Side-chain replacements in a minibinder against a bacterial DsrE family protein

Target, DsrE family protein: MDHAAFSGDTPVGLKHMTLMLERFKQTGTESSLVAVFHGDAGYMLLNDEAYNAARKTKTGNPYRGMIQDLIKQGVQIEECSVTMKVNMWVNENLLPGVKVDSGALGRIVQLVQEGYVMIQP

Starting binder: SPLMEPPELGLWLLVRVPENGEPTPENAIASAQRIKALFQEFARETGDGEQLQKRIAFIERSIAWYEELLQ

Computed backbone of the complex, before any changes:
């Protein structure tokens, strides 16, 4: 599952973020985690109805639970606005709590300038 | 051409540890070293060794670039 949809390690990457959060909490370490979805990963953040339409499925977004758990744990989940435009998606098509950024590449530069370390390019 | 588009490099993951202070190269190195150590622990605890070695290698390159900035 881990490389067919995301060039190899995206759910494994999200699993590793969860493990990091757990370890940071165990050690009392404050942290901020951001996941930027763009390009062909953008469909992972769709609500069930939009997911079914985009992926031609009937059972909803299989990533919904994992994404919602990450948001609940404090991970900032972002969808690239360019990806939204290309696919003609609107904010109402996204899972609750997902943020839309102004463009993934510019967002990465911004985050690095704020002290974020990139762990998956 | 859409047929030549790269496959799904569509998920970027970033982590900040604010207790390391301002976003300087020194503090970025400290944060990256902490994260690298966590991935080394995860490699021992999970079956994800190949994926974790890729992350460790990427972080090591980032550290090297920050170290060059400090010279």
């Amino acid at each position: 599952m881990d490389h067919a949809a995301f060039s190899g390690d995206t759910p494994v990457g999200l699993k590793h973020m969860t493990l990091m959060l757990e370890r940071f909490k165990q050690t009392g370490t404050e942290s901020s985690l951001v996941a930027v979805f763009h390009g062909d990963a953008g469909y992972m953040l769709l609500n069930d109805e939009a997911y079914n339409a985009a992926r031609k499925t009937k059972t909803g977004n299989p990533y919904r639970g994992m994404i919602q758990d990450l948001i609940k744990q404090g991970v900032q989940i972002e969808e690239c606005s360019v990806t939204m435009k290309v696919n003609m998606w609107v904010n109402e098509n996204l899972l609750p709590g997902v943020k839309v950024d102004s463009g993934a590449l510019g967002r990465i530069v911004q985050l690095v300038q704020e002290g974020y370390v990139m762990i998956q390019p | 051409s859409p047929l030549m588009e790269p496959p799904e490099l569509g998920l970027w993951l970033l982590v900040r540890v604010p207790e390391n202070g301002e976003p300087t190269p020194e503090n970025a190195i400290a944060s990256a070293q902490r994260i690298k150590a966590l991935f080394q622990e995860f490699a021992r605890e999970t079956g994800d060794g190949e994926q974790l070695q890729k992350r460790i290698a990427f972080i090591e390159r980032s550290i090297a670039w920050y170290e060059e900035l400090l010279q």

All structures and outcomes were computational predictions, and none was confirmed by experiment.

With P6E and R34K, binding was expected to stay about level with the starting design, which remained the incumbent. In a binder loop, Glu6 reached target Ala4, where proline had made no steady contact. In the first helix, Lys34 lost arginine's hydrogen bond to target Thr29.

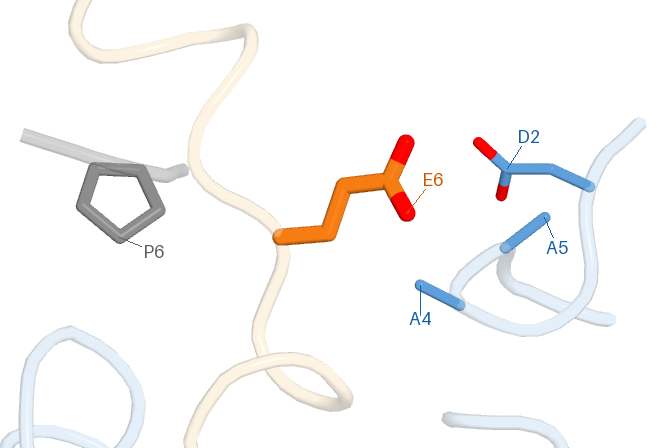
P6E near target Asp2, Ala4 and Ala5, with the old side chain gray, the new one orange and target residues blue. In every panel, a dashed line is a polar contact in that particular model; the discussion ignores those that don't recur across predictions.

The predicted effect of F39L and F42W on affinity was strongly detrimental. Both first-helix phenylalanines had rested against target Met20. Leu39 only grazed it and lost target Ile119, while Trp42 kept only target Leu19, suggesting a poorer fit to this hydrophobic surface.

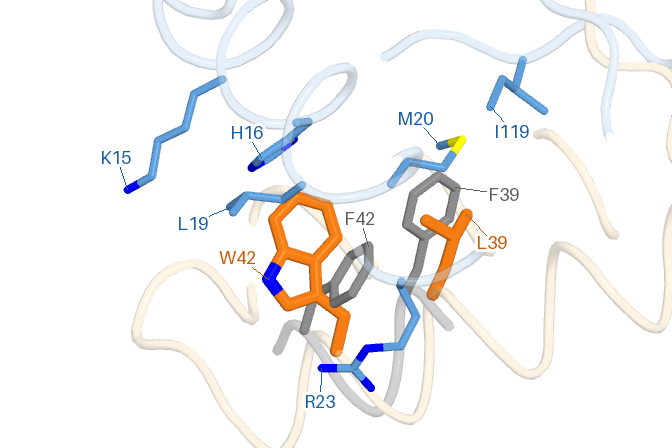
F39L and F42W beside target Leu19, Met20, Arg23 and Ile119.

Modelled binding after L11G and R55K moved neither clearly up nor down. Gly11, in the binder's strand, gave up packing against target Leu14 and Phe37 but formed a backbone hydrogen bond to His38. Lys55, in the second helix, kept a hydrogen bond to target His16 and added packing on Ile119 and Pro121, possibly compensating.

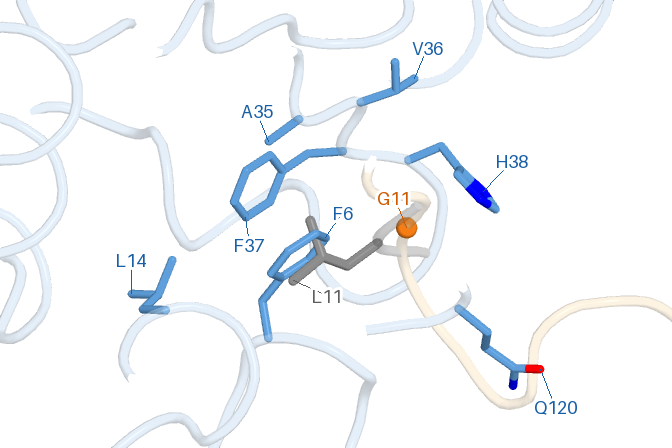
L11G near target Leu14, Phe37 and His38.

W12V and R34K were predicted to make a better binder, and this design became the incumbent. In the strand, Val12 retained the backbone hydrogen bond to target Val36 and packing on Ile108, Met118 and Pro121, but lost His38, Ala104 and Leu105. Lys34 again lacked the bond to target Thr29. Valine generally suits strands, but the contacts did not explain the gain.

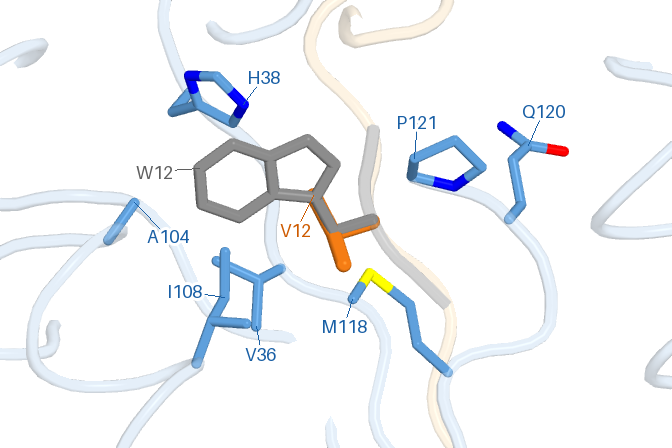
W12V among target Val36, His38, Ile108 and Met118.

With V12W and F58R, binding was expected to decrease relative to the incumbent. Trp12 recovered its earlier contacts. In the second helix, Arg58 exchanged phenylalanine's packing on target Met118 for a hydrogen bond to the Pro121 backbone, placing a charge on a largely nonpolar patch. Either replacement could have been responsible.

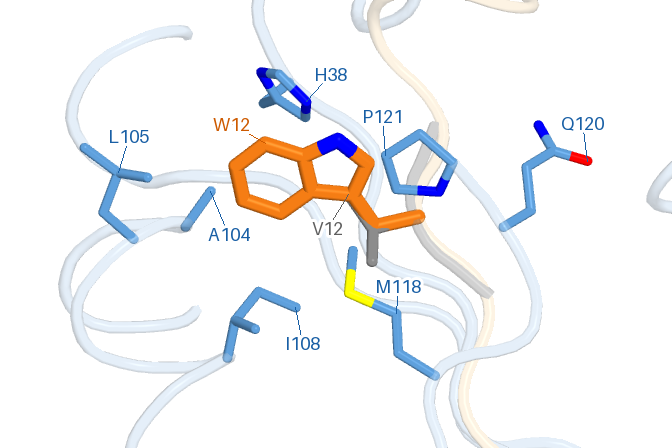
V12W beside target His38, Ala104, Leu105 and Ile108.

The computed effect of L3R and E45R on affinity was severely detrimental. Loop residue Leu3 had brushed a hydrophobic patch around target Ile108, and first-helix Glu45 had formed a salt bridge with target Arg23. Neither new arginine made steady contact, and reversing the charge beside Arg23 plausibly contributed.

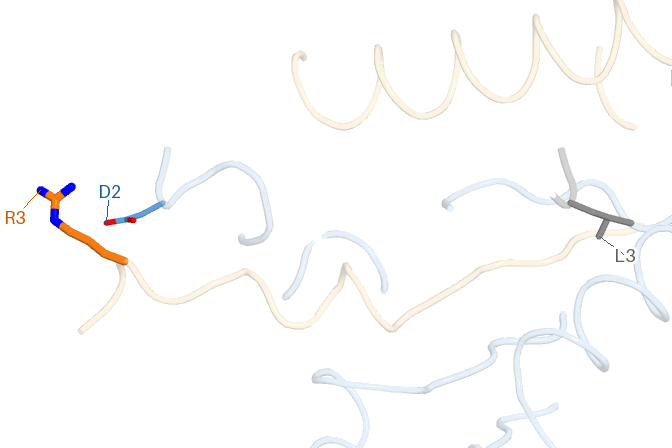
L3R near target Asp2.

Per the model, binding after L9Q and E41T moved sharply downward. Binder loop position 9 touched the target only lightly with either side chain. In the first helix, the short, neutral Thr41 lost glutamate's salt bridge to target Arg23, again suggesting that this arginine favored acidic partners.

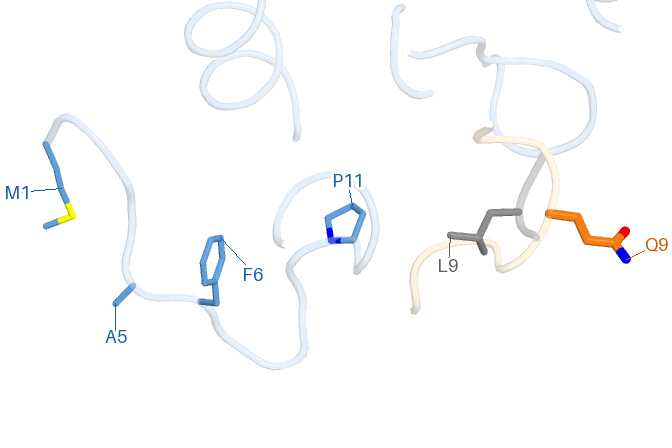
L9Q near target Ala5, Phe6 and Pro11.

D48E and R55I were predicted to leave a poorer binder. Loop residue Asp48 had formed a salt bridge with target Lys15 and a hydrogen bond with His16. Glutamate kept neither despite its identical charge, perhaps because of its extra length. Ile55 traded a hydrogen bond to target Gln120 for packing on His16 and Ile119.

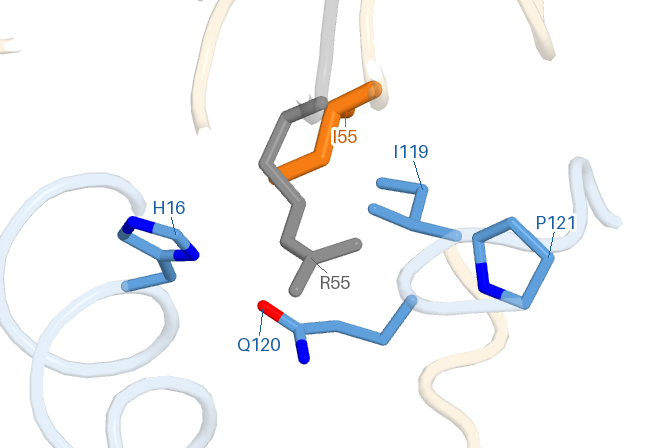
R55I beside target His16, Ile119 and Gln120.

With P23S and R55S, binding was expected to remain roughly level, and the incumbent stood. Ser23 only skimmed target Glu114, against which the loop proline had rested. Ser55 bonded to the backbone of target Gln120, so a much smaller side chain still supplied a polar contact.

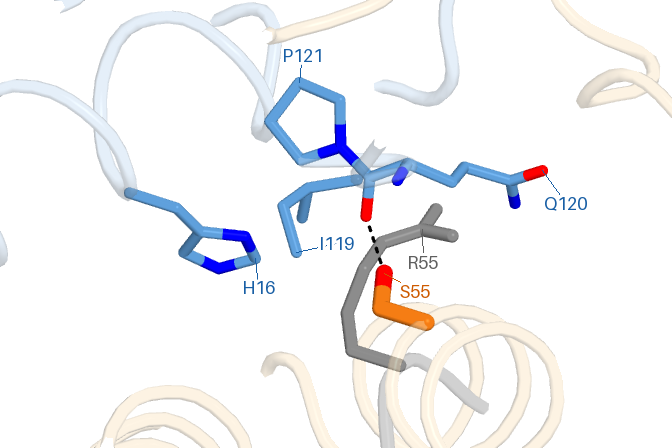
R55S near target Gln120 and Pro121.

The modelled effect of the strand replacements L11Y and V15M on affinity was detrimental. Tyr11 still lay against target Leu14 and Phe37 but lost the backbone hydrogen bond to Gln120. Met15 reached target Leu21 and Phe24 at the expense of Ile119. The added bulk may have altered how the strand sat.

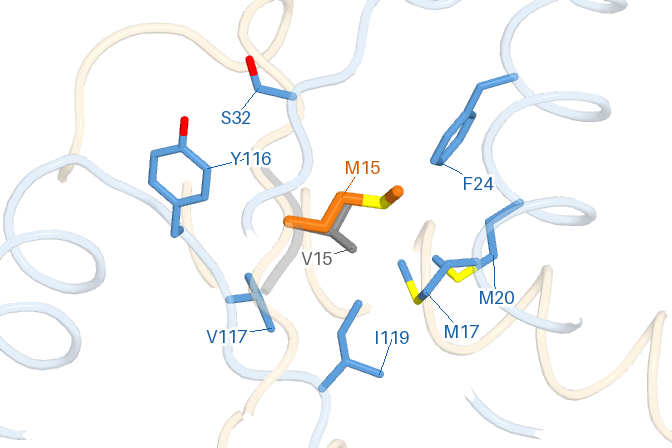
V15M among target Met20, Phe24, Val117 and Ile119.

Predicted binding after L11G and E50A moved downward. Gly11 lost leucine's packing on target Leu14 and Phe37, this time without a new hydrogen bond, and binder Leu13 lost its backbone pairing with target Gln120. Ala50 removed a second-helix negative charge near target Asp2, but any relief was apparently insufficient.

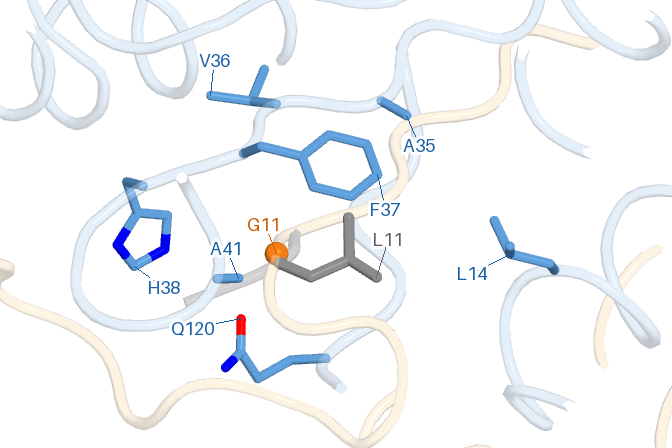
L11G near target Leu14, Phe37 and Gln120.

L9R and F42V were predicted to yield a weaker binder. Arg9 gained a salt bridge to target Asp40 and a backbone hydrogen bond to Ala41. However, the smaller Val42 no longer reached target Met20, and binder Asp48 lost its bonds to target Lys15 and His16, losses that may have outweighed the gains.

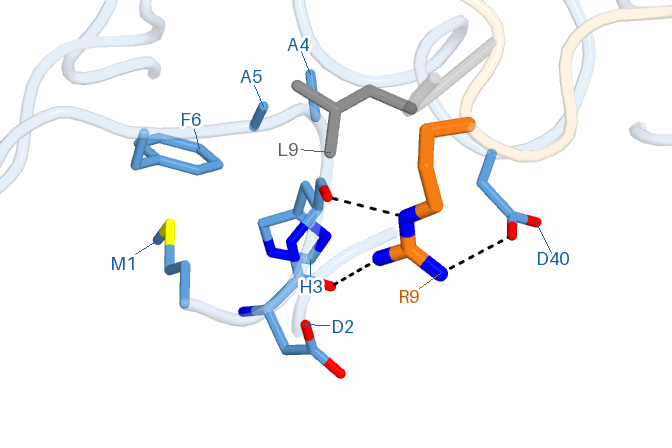
L9R near target Ala5, Phe6 and Asp40.

With L11F and V12W, binding was expected to decline. Phe11 left target Leu14 for Gly13, Met17 and Pro121 while keeping Phe37, and Trp12 exchanged target Pro121 for Gln120. Binder positions 11 and 13 both lost backbone hydrogen bonds to target Gln120, suggesting that the adjacent rings shifted the strand.

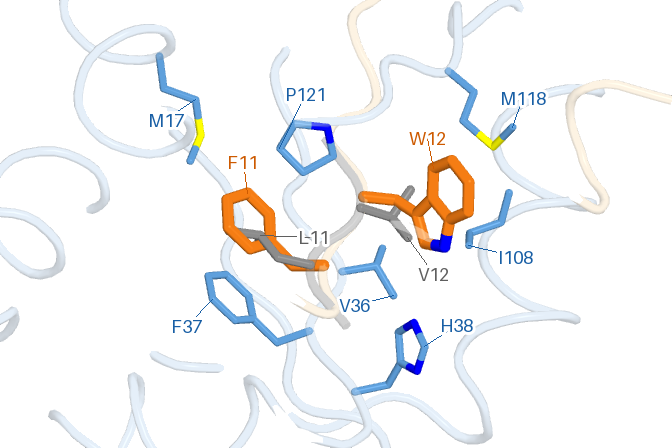
L11F and V12W among target Met17, Phe37, Ile108 and Met118.

The predicted effect of V12W and V17F on affinity was beneficial, and both were carried into the new incumbent. Trp12 added a hydrogen bond to target His38 and packing on Ile119 and Gln120, while losing Pro121. In the loop after the strand, Val17 had contacted only target Phe24, whereas the larger Phe17 also reached target Thr29 and Ser31. Broader coverage may have helped, but neither replacement was tested alone, and V12W had also appeared in poorer designs.

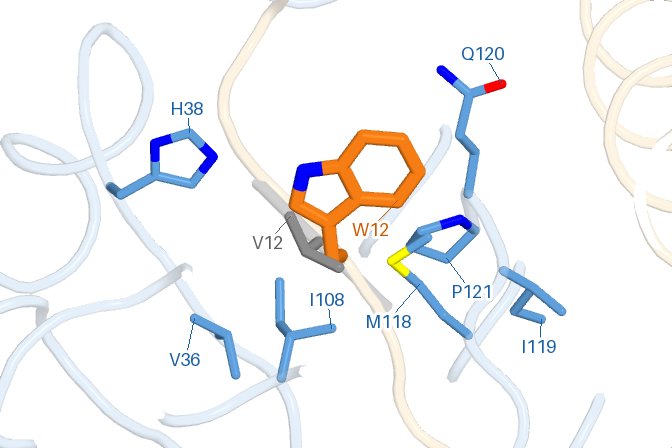
V12W beside target His38, Ile108, Ile119 and Gln120.

Computed binding after G21E and R55P moved in neither direction appreciably, leaving the incumbent in place. Binder loop position 21 remained at the fringe of target Glu114 and Gly115. Pro55 kept contact with target Gln120 but lost arginine's packing and hydrogen bond at Pro121. The pair was tolerated although proline usually disrupts helices.

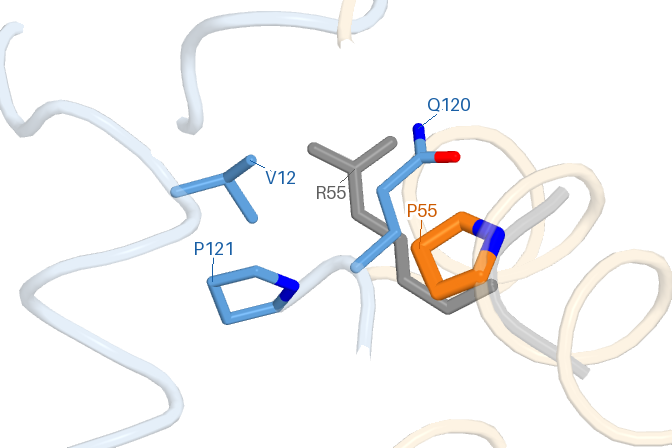
R55P near target Val12, Gln120 and Pro121.

L38I and R55Q were predicted to leave a far poorer binder. First-helix Leu38 had lain against target Met20, Arg23 and Phe24, but isoleucine kept only Phe24, perhaps because it branches closer to the backbone. Gln55 formed hydrogen bonds to target His16 and Gln120 while losing Pro121. The two contributions could not be separated.

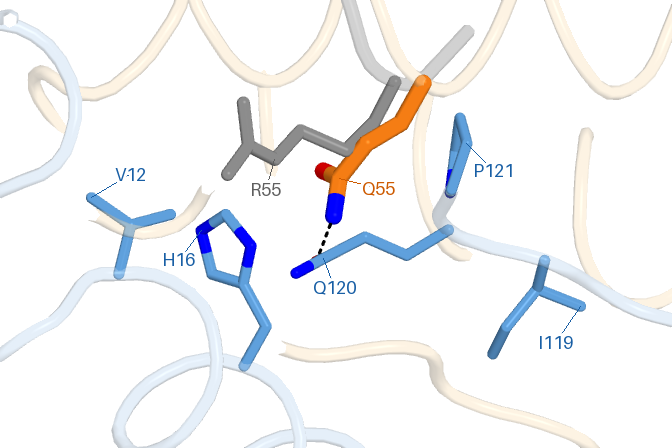
R55Q beside target His16, Gln120 and Pro121.

With L14P and F42L, binding was expected to stay near that of the incumbent, which was retained. Although proline generally suits strands poorly, Pro14 kept a backbone hydrogen bond to target Val34 and packing on Ile108, Leu111 and Tyr116, exchanging Met118 for Val36. Leu42 held target Leu19 but lost Met20, so that contact appeared dispensable here.

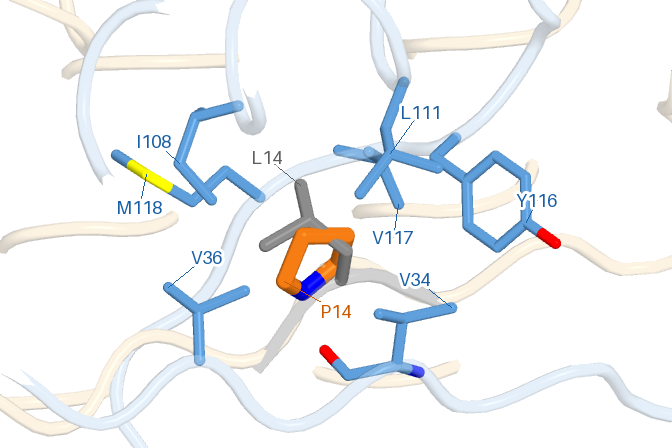
L14P among target Val34, Ile108, Leu111 and Tyr116.

The modelled effect of L13M and T46I on affinity was unfavorable. In mid-strand, Met13 lost leucine's packing on target Met20, Leu33, Ala35 and Pro121, while gaining Gly13 and Gln120. Binder loop position 46 remained only loosely in contact with target Lys15 and Leu19. Branched leucine may have filled the hydrophobic pocket better than flexible methionine.

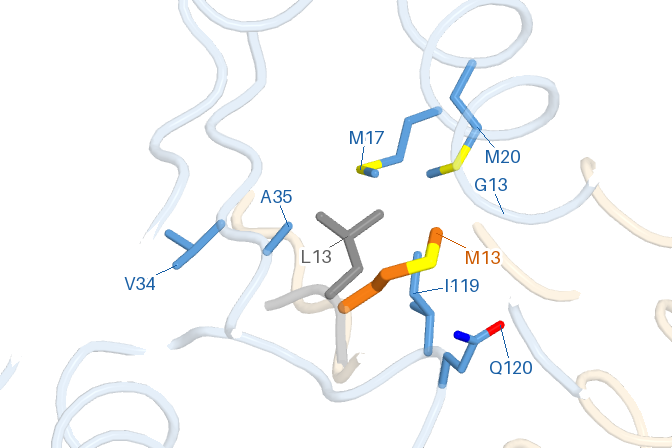
L13M among target Gly13, Met17, Met20 and Ala35.

The best design overall came from the V12W and V17F pair and was predicted to bind far better than the start. Because Trp12 had been restored, it differed from the start only by V17F and R34K.

Final binder: SPLMEPPELGLWLLVRFPENGEPTPENAIASAQKIKALFQEFARETGDGEQLQKRIAFIERSIAWYEELLQ

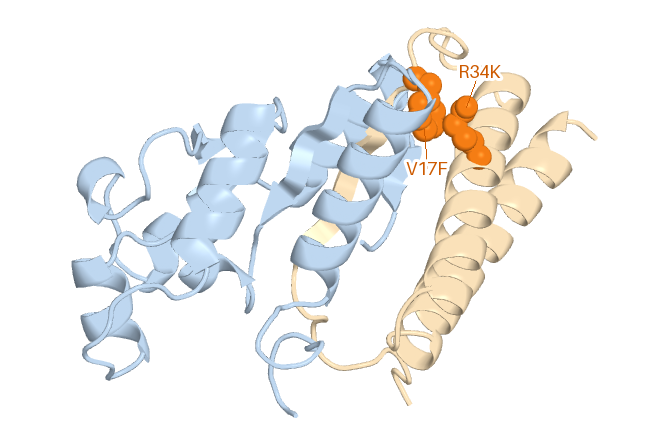
The final complex, with the target pale blue, the binder pale orange and the side chains changed by V17F and R34K as orange spheres.

The predictions favored a binder whose residues 10 to 16 paired through the backbone with target Ser32 to His38 on one side and Val117 and Ile119 on the other. This segment was best served by hydrophobic side chains: leucine at 11 and 13, valine at 15, and tryptophan or valine at 12 depending on context, followed by phenylalanine at 17. In the first helix, the preferred designs placed Leu38, Phe39 and Phe42 around target Met20, and Glu41 and Glu45 beside target Arg23. Binder Asp48 engaged target Lys15 and His16, whereas binder position 55 accepted lysine, serine or proline.

Because replacements came in pairs, these individual preferences remained inferences. With that limit, the predictions argued against removing the acidic partners of target Arg23, lengthening binder Asp48, reshaping the hydrophobic side chains at binder positions 13, 15, 38 and 39, or introducing aromatic rings at 11 or a positive charge at 58.